# Engineering a minibinder against a HEPN domain protein

The target is a HEPN domain-containing protein from Thermoanaerobacter.

Target sequence: MYDTVAFHCQQAVEKYLKGYLIFYGSSIKKTHDLTVLCNMCTNYNEGFKDFFDDCKFLTVFYNEIKYPPAETYEEVTKEEAQKAFEIAQKIRGFVLEQINS

Starting minibinder sequence: QYTAYEVKDNLAGLLTLIIEIEGRSPEKDEVERKLEAVERELEAMETGEGEEEIREKLREVALLLLRVLESAPRPNQRFISALRRFINEAFN

Predicted complex (target, then binder):
């Protein structure tokens, strides 16, 4: 349950950052690492630097439908899922504010 | 040159922003469904086989999205410009 929420937050931010990059004229390579995408976004708005640690946090929740044999995907806590949601909403707002301006 | 997966990813990202800013519509939902269908084809595809056919489907989806944006009562020129630029880069 909480791991599903966290995963969807990672996916949402991935799409927001990819969309942002396309909107401003960058092409993107296949990646699920939000820190890579966030760093590319700083080329268009330095304010994205403030989200680097948030993107690092969210990236751990990406899952390619593989289950780690033992410990690569630990149980997601309620607190982690809530933080993931708050980060996703924050980045969404920042991205949409740029696109609307 | 973009791979088929990269074309799909770029279109999905841009469509996400279009829907977030403009809201949903039956036309945008159709584009989304077609893009999801292509994604399933990509996931089922063996290494490289059929990629050019999938790229042609993606070209058609991109052009459909462009028509949807251009046909809006108040077309958003920033989204239209971004999509036209991407289509030129990916398919020309």
């Amino acid at each position: 349950m909480y791991d599903t929420v966290a995963f969807h937050c990672q996916q949402a931010v991935e799409k927001y950052l990819k969309g942002y990059l396309i909107f401003y004229g960058s092409s993107i390579k296949k990646t699920h690492d939000l820190t890579v995408l966030c760093n590319m976004c700083t080329n268009y708005n330095e304010g994205f630097k403030d989200f680097f640690d948030d993107c690092k946090f969210l990236t751990v929740f990406y899952n390619e439908i593989k289950y780690p044999p033992a410990e690569t995907y630990e149980e997601v806590t309620k607190e982690e899922a809530q933080k993931a949601f708050e980060i996703a909403q924050k980045i969404r707002g920042f991205v949409l504010e740029q696109i609307n301006s | 040159q973009y791979t088929a997966y990269e074309v799909k990813d770029n279109l999905a990202g841009l469509l996400t922003l279009i829907i977030e800013i403009e809201g949903r519509s039956p036309e945008k939902d159709e584009v989304e469904r077609k893009l999801e269908a292509v994604e399933r084809e990509l996931e089922a595809m063996e290494t490289g086989e059929g990629e050019e056919e999938i790229r042609e489907k993606l070209r058609e989806v991109a052009l459909l999205l462009l028509r949807v944006l251009e046909s809006a009562p108040r077309p958003n020129q920033r989204f239209i410009s971004a999509l036209r630029r991407f289509i030129n880069e990916a398919f020309n």

All structures and binding effects described here are predicted by computation, not measured in a laboratory.

## Helix 1 and the surface around target Tyr16 and Ile22

As a variant of the starting design, our first incumbent (the best design so far), N10L/E20M/R78N is predicted to be a far weaker binder. In the incumbent's helix 1, Asn10 rests against target Ile22 and Ile28, while Glu20 hydrogen-bonds to target Tyr16 and forms a salt bridge with target Arg92. In helix 4, binder Arg78 lies against target Phe23. The variant cannot be placed reliably on the target, so no new contacts explain the loss. It is discarded.

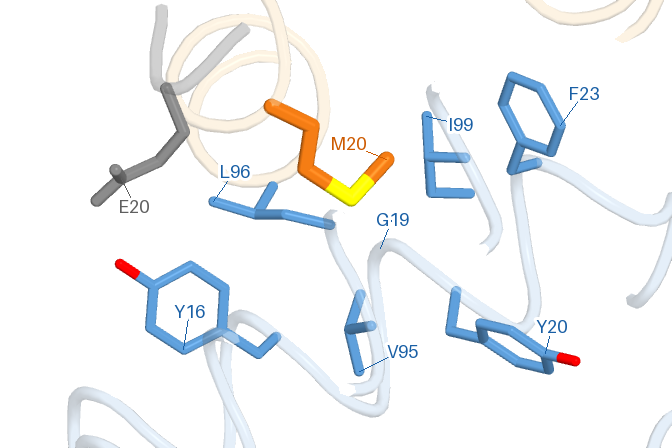
E20M near target Tyr16, Leu96 and Ile99, with the old side chain gray, the new one orange and target residues blue. These views use one predicted model apiece and draw its polar contacts as dashes; the text counts only contacts that most of the models share.

The Y2W/E20D/R78H variant, set against the incumbent, is also a far weaker binder in the model. Binder Trp2 still touches target Ser27 but no longer hydrogen-bonds to it, while Asp20 preserves the glutamate's interactions. Binder His78 stays on target Phe23 without the arginine's bonds to the backbone of target Ile99 and Ser101, and binder Arg85 loses its bond to the backbone of target Ile22. These losses may add up, but no single mutation can be blamed.

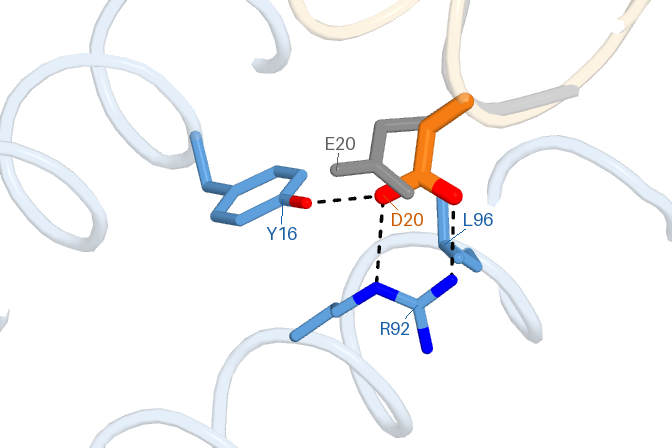
E20D beside target Tyr16, Arg92 and Leu96.

By the model's reckoning, the E20L variant is about as good a binder as the incumbent, which stays. Leucine gives up the hydrogen bond to target Tyr16 and the salt bridge to target Arg92, yet still lies against both and against neighboring Leu96. Nonpolar contact apparently can stand in for the polar interactions here, perhaps because leucine is easier to remove from water than a charged side chain.

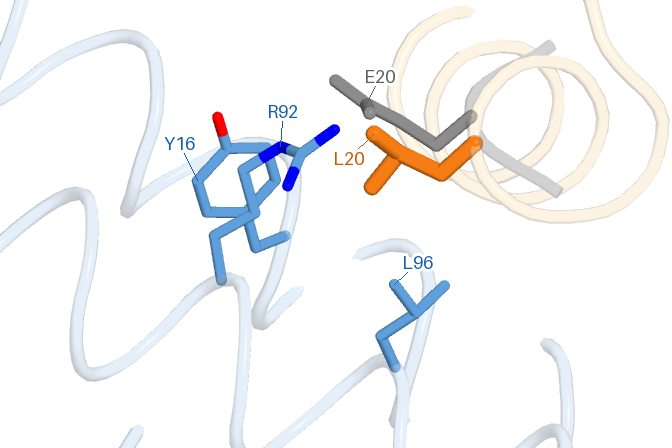
E20L beside target Tyr16, Arg92 and Leu96.

As a variant of the incumbent, N10K/T16R/R85L is expected to bind far more weakly, and it yields no dependable bound structure. Binder Thr16 had touched target Lys15 and Tyr16, so arginine there may meet charge repulsion. Lys10 brings a charge to a position facing target Ile22 and Ile28, and Leu85 cannot reproduce the arginine side chain's hydrogen bonding to the target backbone. These explanations remain conjecture.

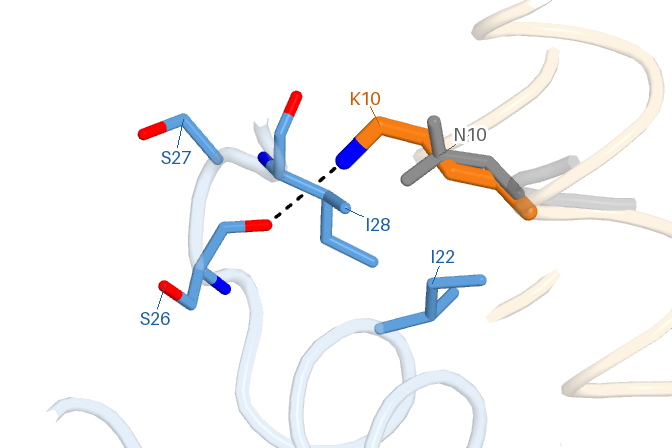
N10K near target Ile22, Ser26, Ser27 and Ile28.

The E20R/I21V/F79Y variant, set against the incumbent, is computed to be a roughly equivalent binder and is not adopted. Binder Arg20 keeps contact with target Leu96 but sits near the like charge of target Arg92. The shorter Val21 retains target Ile99 and Asn100 while losing Leu96, and Tyr79 covers target Phe23 and Ile99 as phenylalanine did. Unless the other mutations compensate, this again suggests that the salt bridge at position 20 is dispensable.

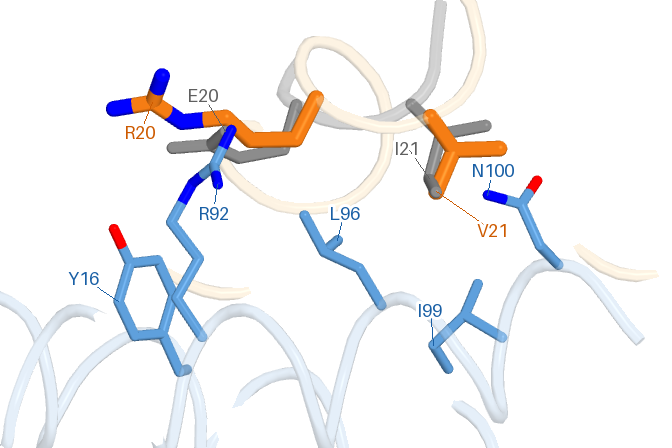
E20R and I21V with target Tyr16, Arg92, Leu96, Ile99 and Asn100.

## Helix 4, target Phe23 and the adjoining loop

By the model's reckoning, the R78P variant is a far stronger binder than the incumbent, and it takes over that role. Proline keeps the contact with target Phe23 and gives up the hydrogen bonds to the backbone of target Ile99 and Ser101. Elsewhere, binder Tyr2 moves from target Ser27 to Ile28 and Lys30, and binder Asn10 gains a bond to the backbone of target Lys29. Because the mutation comes alone, the gain belongs to it. Proline's rigid ring may steady the beginning of helix 4 while offering a compact nonpolar surface to the target's aromatic ring.

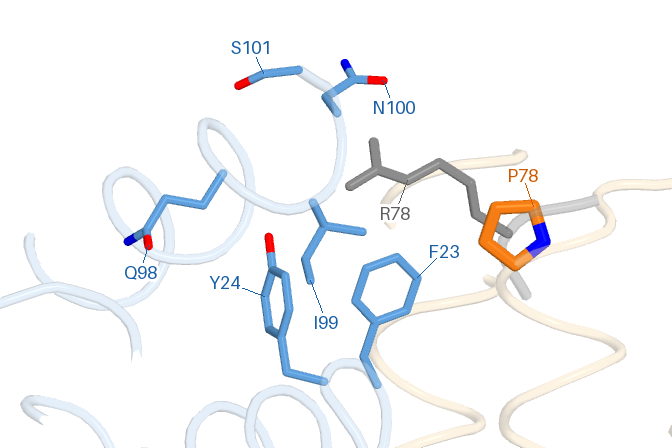
R78P with target Phe23, Tyr24, Ile99 and Ser101.

As a variant of this new incumbent, N10D/G13I/E89W is a far weaker predicted binder. Binder Asp10 keeps target Ile22 but loses Ile28 and the Lys29 backbone, and Trp89 forfeits the glutamate's bond to the backbone of target Ile28. Where binder Gly13 only grazed the target, isoleucine meets target Lys18 and Ile22, and the salt bridge from binder Asp9 to that lysine disappears. The added bulk may crowd the interface, although its effect is not isolated.

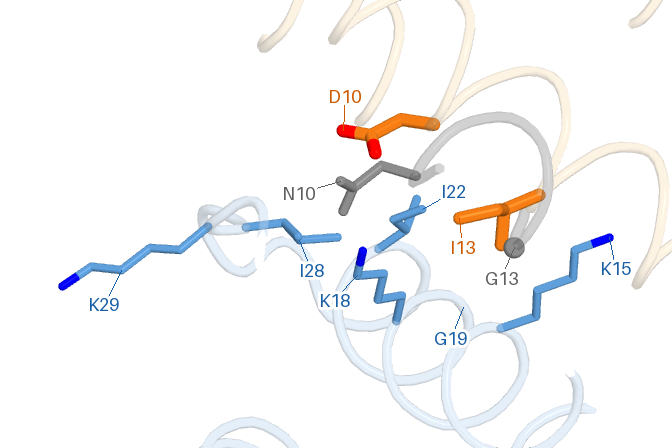
N10D and G13I with target Lys18, Gly19, Ile22, Ile28 and Lys29.

The E6F/M45N/F86A variant, set against the incumbent, is modelled as a weaker binder. Binder Phe6 touches target Lys30 as glutamate did, and loop position 45 makes no lasting target contact in either form. In helix 4, however, Phe86 had covered target Ile22 and Ile28, which alanine scarcely reaches. Loss of that hydrophobic cover is a plausible cause.

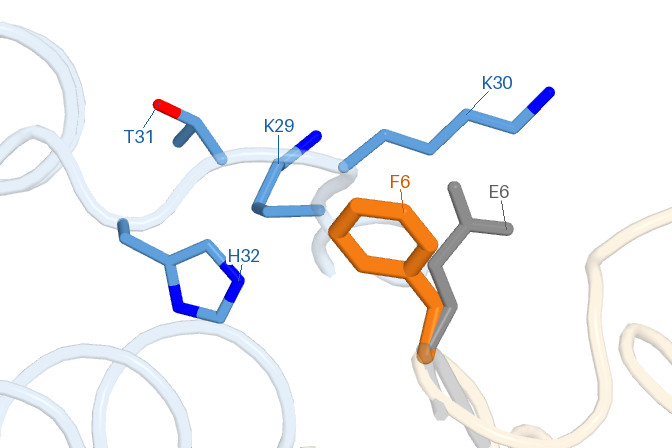
E6F beside target Lys29, Lys30, Thr31 and His32.

By the model's reckoning, the E6D/I21V/E89P variant is a weaker binder than the incumbent. Binder Asp6 finds a hydrogen bond to the backbone of target Lys30, but Val21 withdraws from target Leu96 and Ile99, and Pro89 loses the glutamate's hold on target Ser27 and Ile28. Since I21V appeared earlier in a neutral combination, suspicion leans toward Pro89, which could also distort the later part of helix 4.

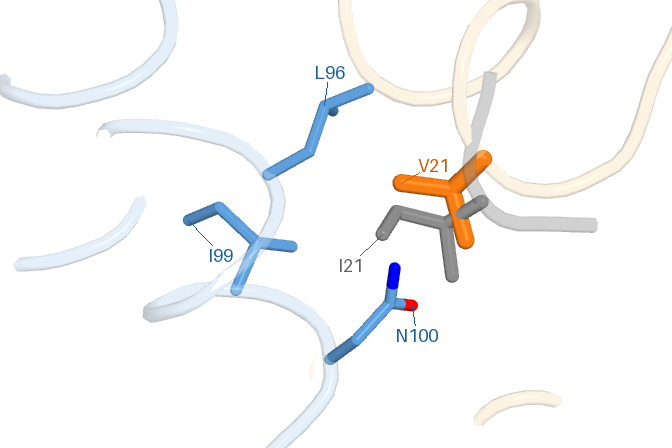
I21V with target Leu96, Ile99 and Asn100.

As a variant of the incumbent, R24Q is predicted to bind about equally well and is not retained. Neither arginine nor glutamine at this binder loop position engages the target consistently, so removing the charge presumably matters little to the interface.

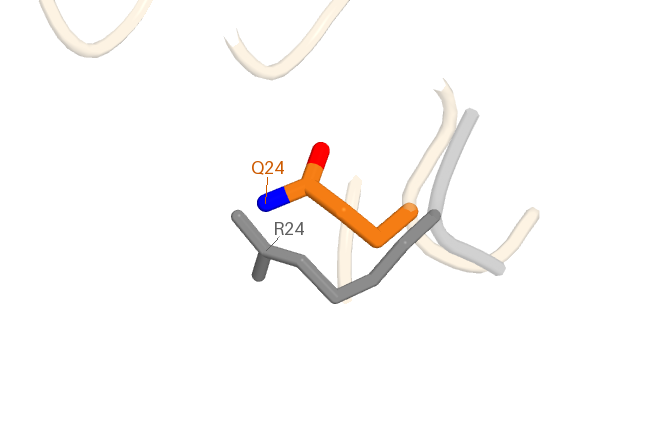
R24Q, with no target residue close enough to be drawn.

The K28L/A72K/P78R variant, set against the incumbent, is computed to be a weaker binder. Binder positions 28 and 72 have no stable target contacts before or after. The restored Arg78 touches target Phe23 and regains its bond to the backbone of target Ile99, while binder Tyr2 and Asn10 lose the contacts that arrived with proline. Despite the accompanying mutations, the result agrees with a preference for Pro78.

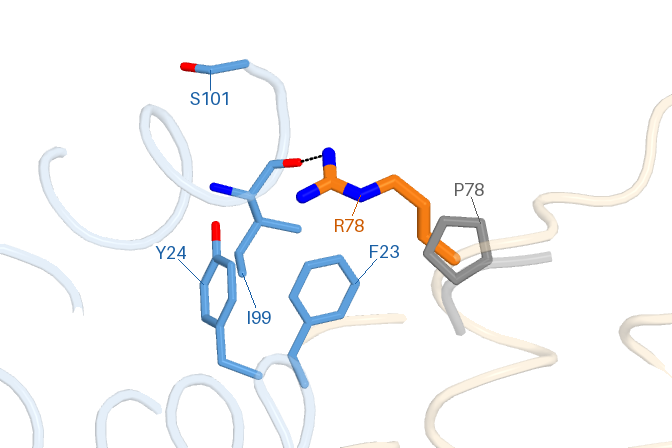
P78R with target Phe23, Tyr24, Ile99 and Ser101.

By the model's reckoning, the E6A/N10S/V38A variant is a stronger binder than the incumbent, and all three mutations are carried forward with Pro78. Binder Ala6 leaves target Lys30, Ser10 keeps only target Ile22, and position 38 in helix 2 remains out of steady contact. Farther along helix 1, Leu14 gains contact with target Phe23, Thr16 with target Lys15, and Glu20 with target Tyr16. Smaller side chains may let the helix settle more favorably, but the credit cannot be divided among them.

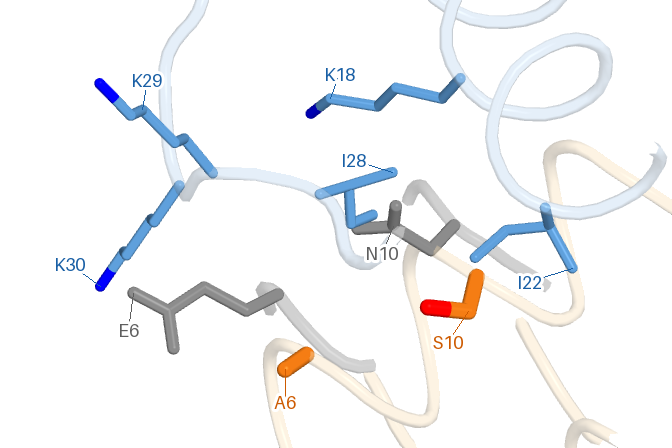
N10S and E6A with target Lys18, Ile22, Ile28, Lys29 and Lys30.

## Where both helices meet target Ile22, Phe23 and Leu96

As a variant of the updated incumbent, L14N/F79L/F86Y is expected to be a far weaker binder. Before mutation, binder Leu14 and Phe79 share target Phe23, Phe79 also reaches target Ile99, and Phe86 covers target Ile22. None of the replacements maintains contact, and the binder shifts on the target. Making this cluster more polar while reshaping it probably undermines the original docking arrangement.

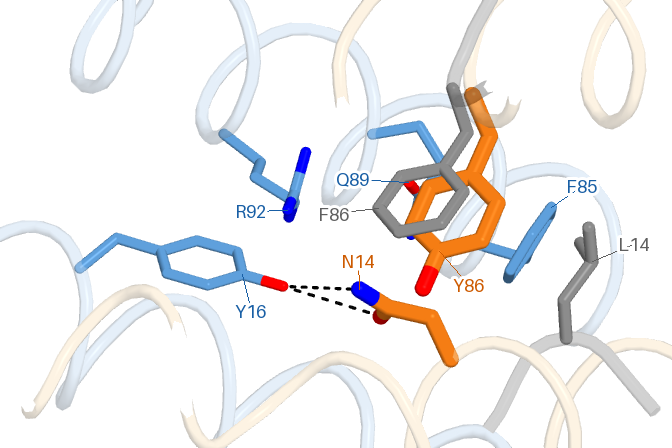
L14N and F86Y, with the old binder laid onto the new pose, near target Tyr16, Phe85, Gln89 and Arg92.

The L14S/T16I/P78K variant, set against the incumbent, is a far weaker binder in the prediction. Binder Ile16 keeps the threonine's contacts with target Lys15 and Tyr16, but Ser14 no longer reaches target Phe23 and Lys78 merely brushes it. Binder Glu20 also loses its hydrogen bond to target Tyr16. Uncovering the target's Phe23 ring seems the likeliest cost.

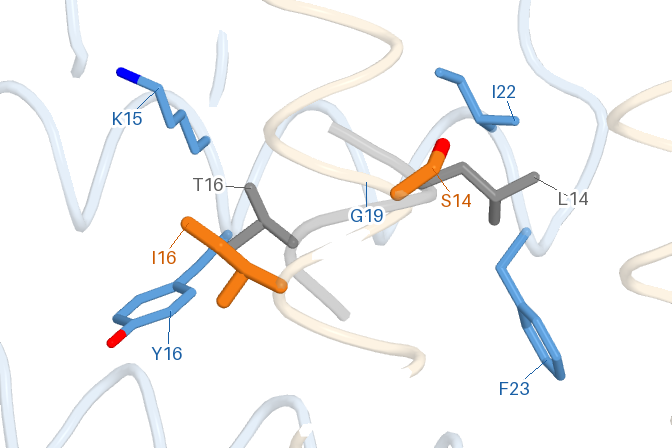
T16I and L14S with target Lys15, Tyr16, Gly19, Ile22 and Phe23.

By the model's reckoning, the S10R/E20L/I21D variant is a far weaker binder than the incumbent. Binder Arg10 reaches target Ile22 and Ile28, Leu20 touches target Arg92 and Leu96, and Asp21 hydrogen-bonds to target Asn100. Meanwhile, binder Leu14 loses target Phe23 and binder Phe86 loses target Ile22. E20L alone was neutral in the starting design, so the likelier causes are the bulk of Arg10 and the charge that Asp21 places against nonpolar target Leu96.

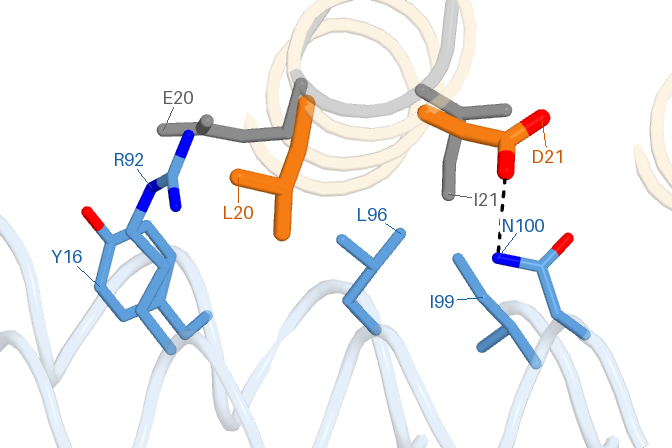
E20L and I21D with target Tyr16, Arg92, Leu96, Ile99 and Asn100.

As a variant of the incumbent, R85Y is modelled as an about equally effective binder, and the incumbent stands. Tyrosine keeps the contact with target Gly25 but drops the hydrogen bond to the backbone of target Phe23, while binder Asp9 picks up target Ile28. The lost bond appears to be either minor or readily offset.

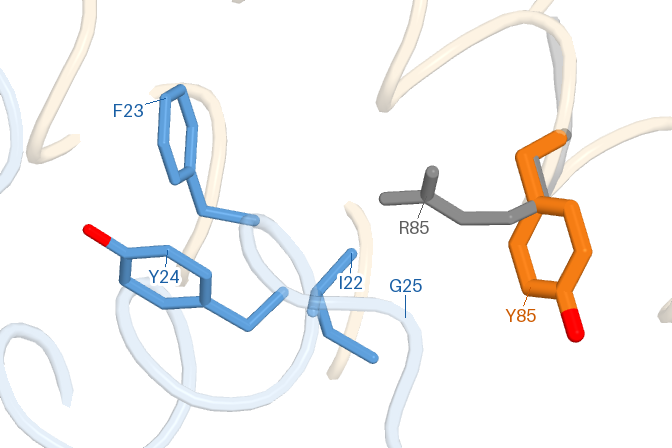
R85Y beside target Ile22, Phe23, Tyr24 and Gly25.

The L14Q/P78A/F86V variant, set against the incumbent, is predicted to bind far more weakly. Binder Gln14 touches target Ile22 instead of Phe23, and Val86 hardly reaches that isoleucine. Binder Ala78 stays on target Phe23, but binder Ala82 comes away from it. A thinner hydrophobic cover, possibly together with the loss of proline's rigidity, would account for the decline.

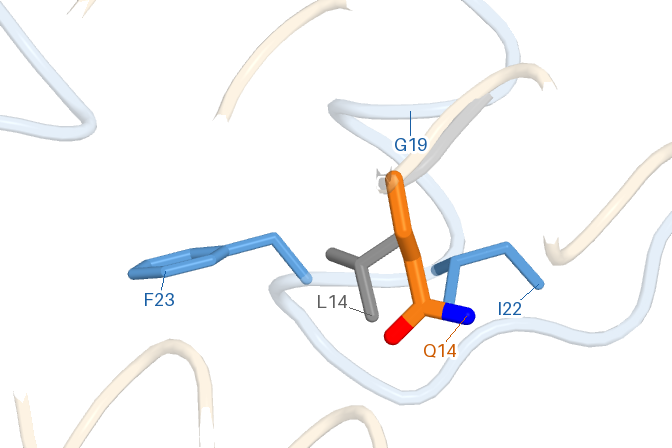
L14Q with target Gly19, Ile22 and Phe23.

## The interface as a whole

The best design overall is E6A/N10S/V38A/R78P. It is predicted to bind far more strongly than the starting design, and its interface is modelled with confidence.

Final sequence: QYTAYAVKDSLAGLLTLIIEIEGRSPEKDEVERKLEAAERELEAMETGEGEEEIREKLREVALLLLRVLESAPRPNQPFISALRRFINEAFN

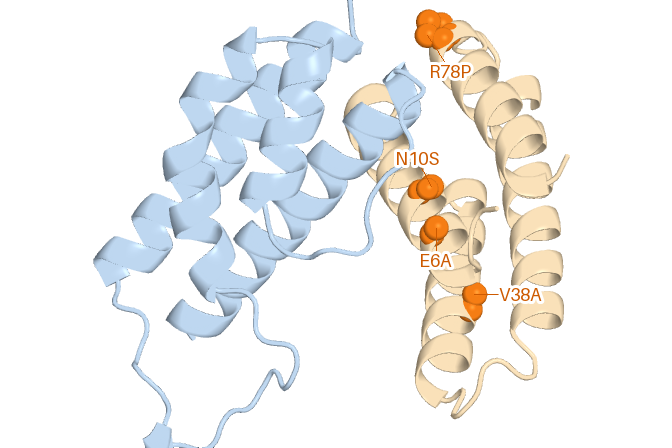
The final complex, with the target pale blue, the binder pale orange and the side chains that differ from the start shown as orange spheres.

The predictions favor a binder that covers target Ile22, Phe23, Leu96 and Ile99 with nonpolar side chains. Helix 1 supplies the aliphatic Leu14, Leu17 and Ile21, and helix 4 supplies the compact Pro78 and Ala82 and the aromatic Phe79 and Phe86. Proline at position 78 has the clearest support. The evidence for positions 14, 21, 79 and 86 comes from combined mutations, and that for Leu17 and Ala82 from contacts alone.

Along helix 1, the favored combination has small residues at positions 6, 10 and 13, with Asp9 paired to target Lys18 and Thr16 against target Lys15 and Tyr16. Binder positions 20 and 85 appear more permissive, accepting leucine and tyrosine, respectively, which keep contact while giving up polar bonds.

The predictions disfavor combinations that put polar residues at binder position 14, shrink Phe86, replace Pro78 or Glu89, or introduce charge at position 10 or 21. Against this target, preserving close hydrophobic packing appears to matter more than preserving any individual hydrogen bond or salt bridge.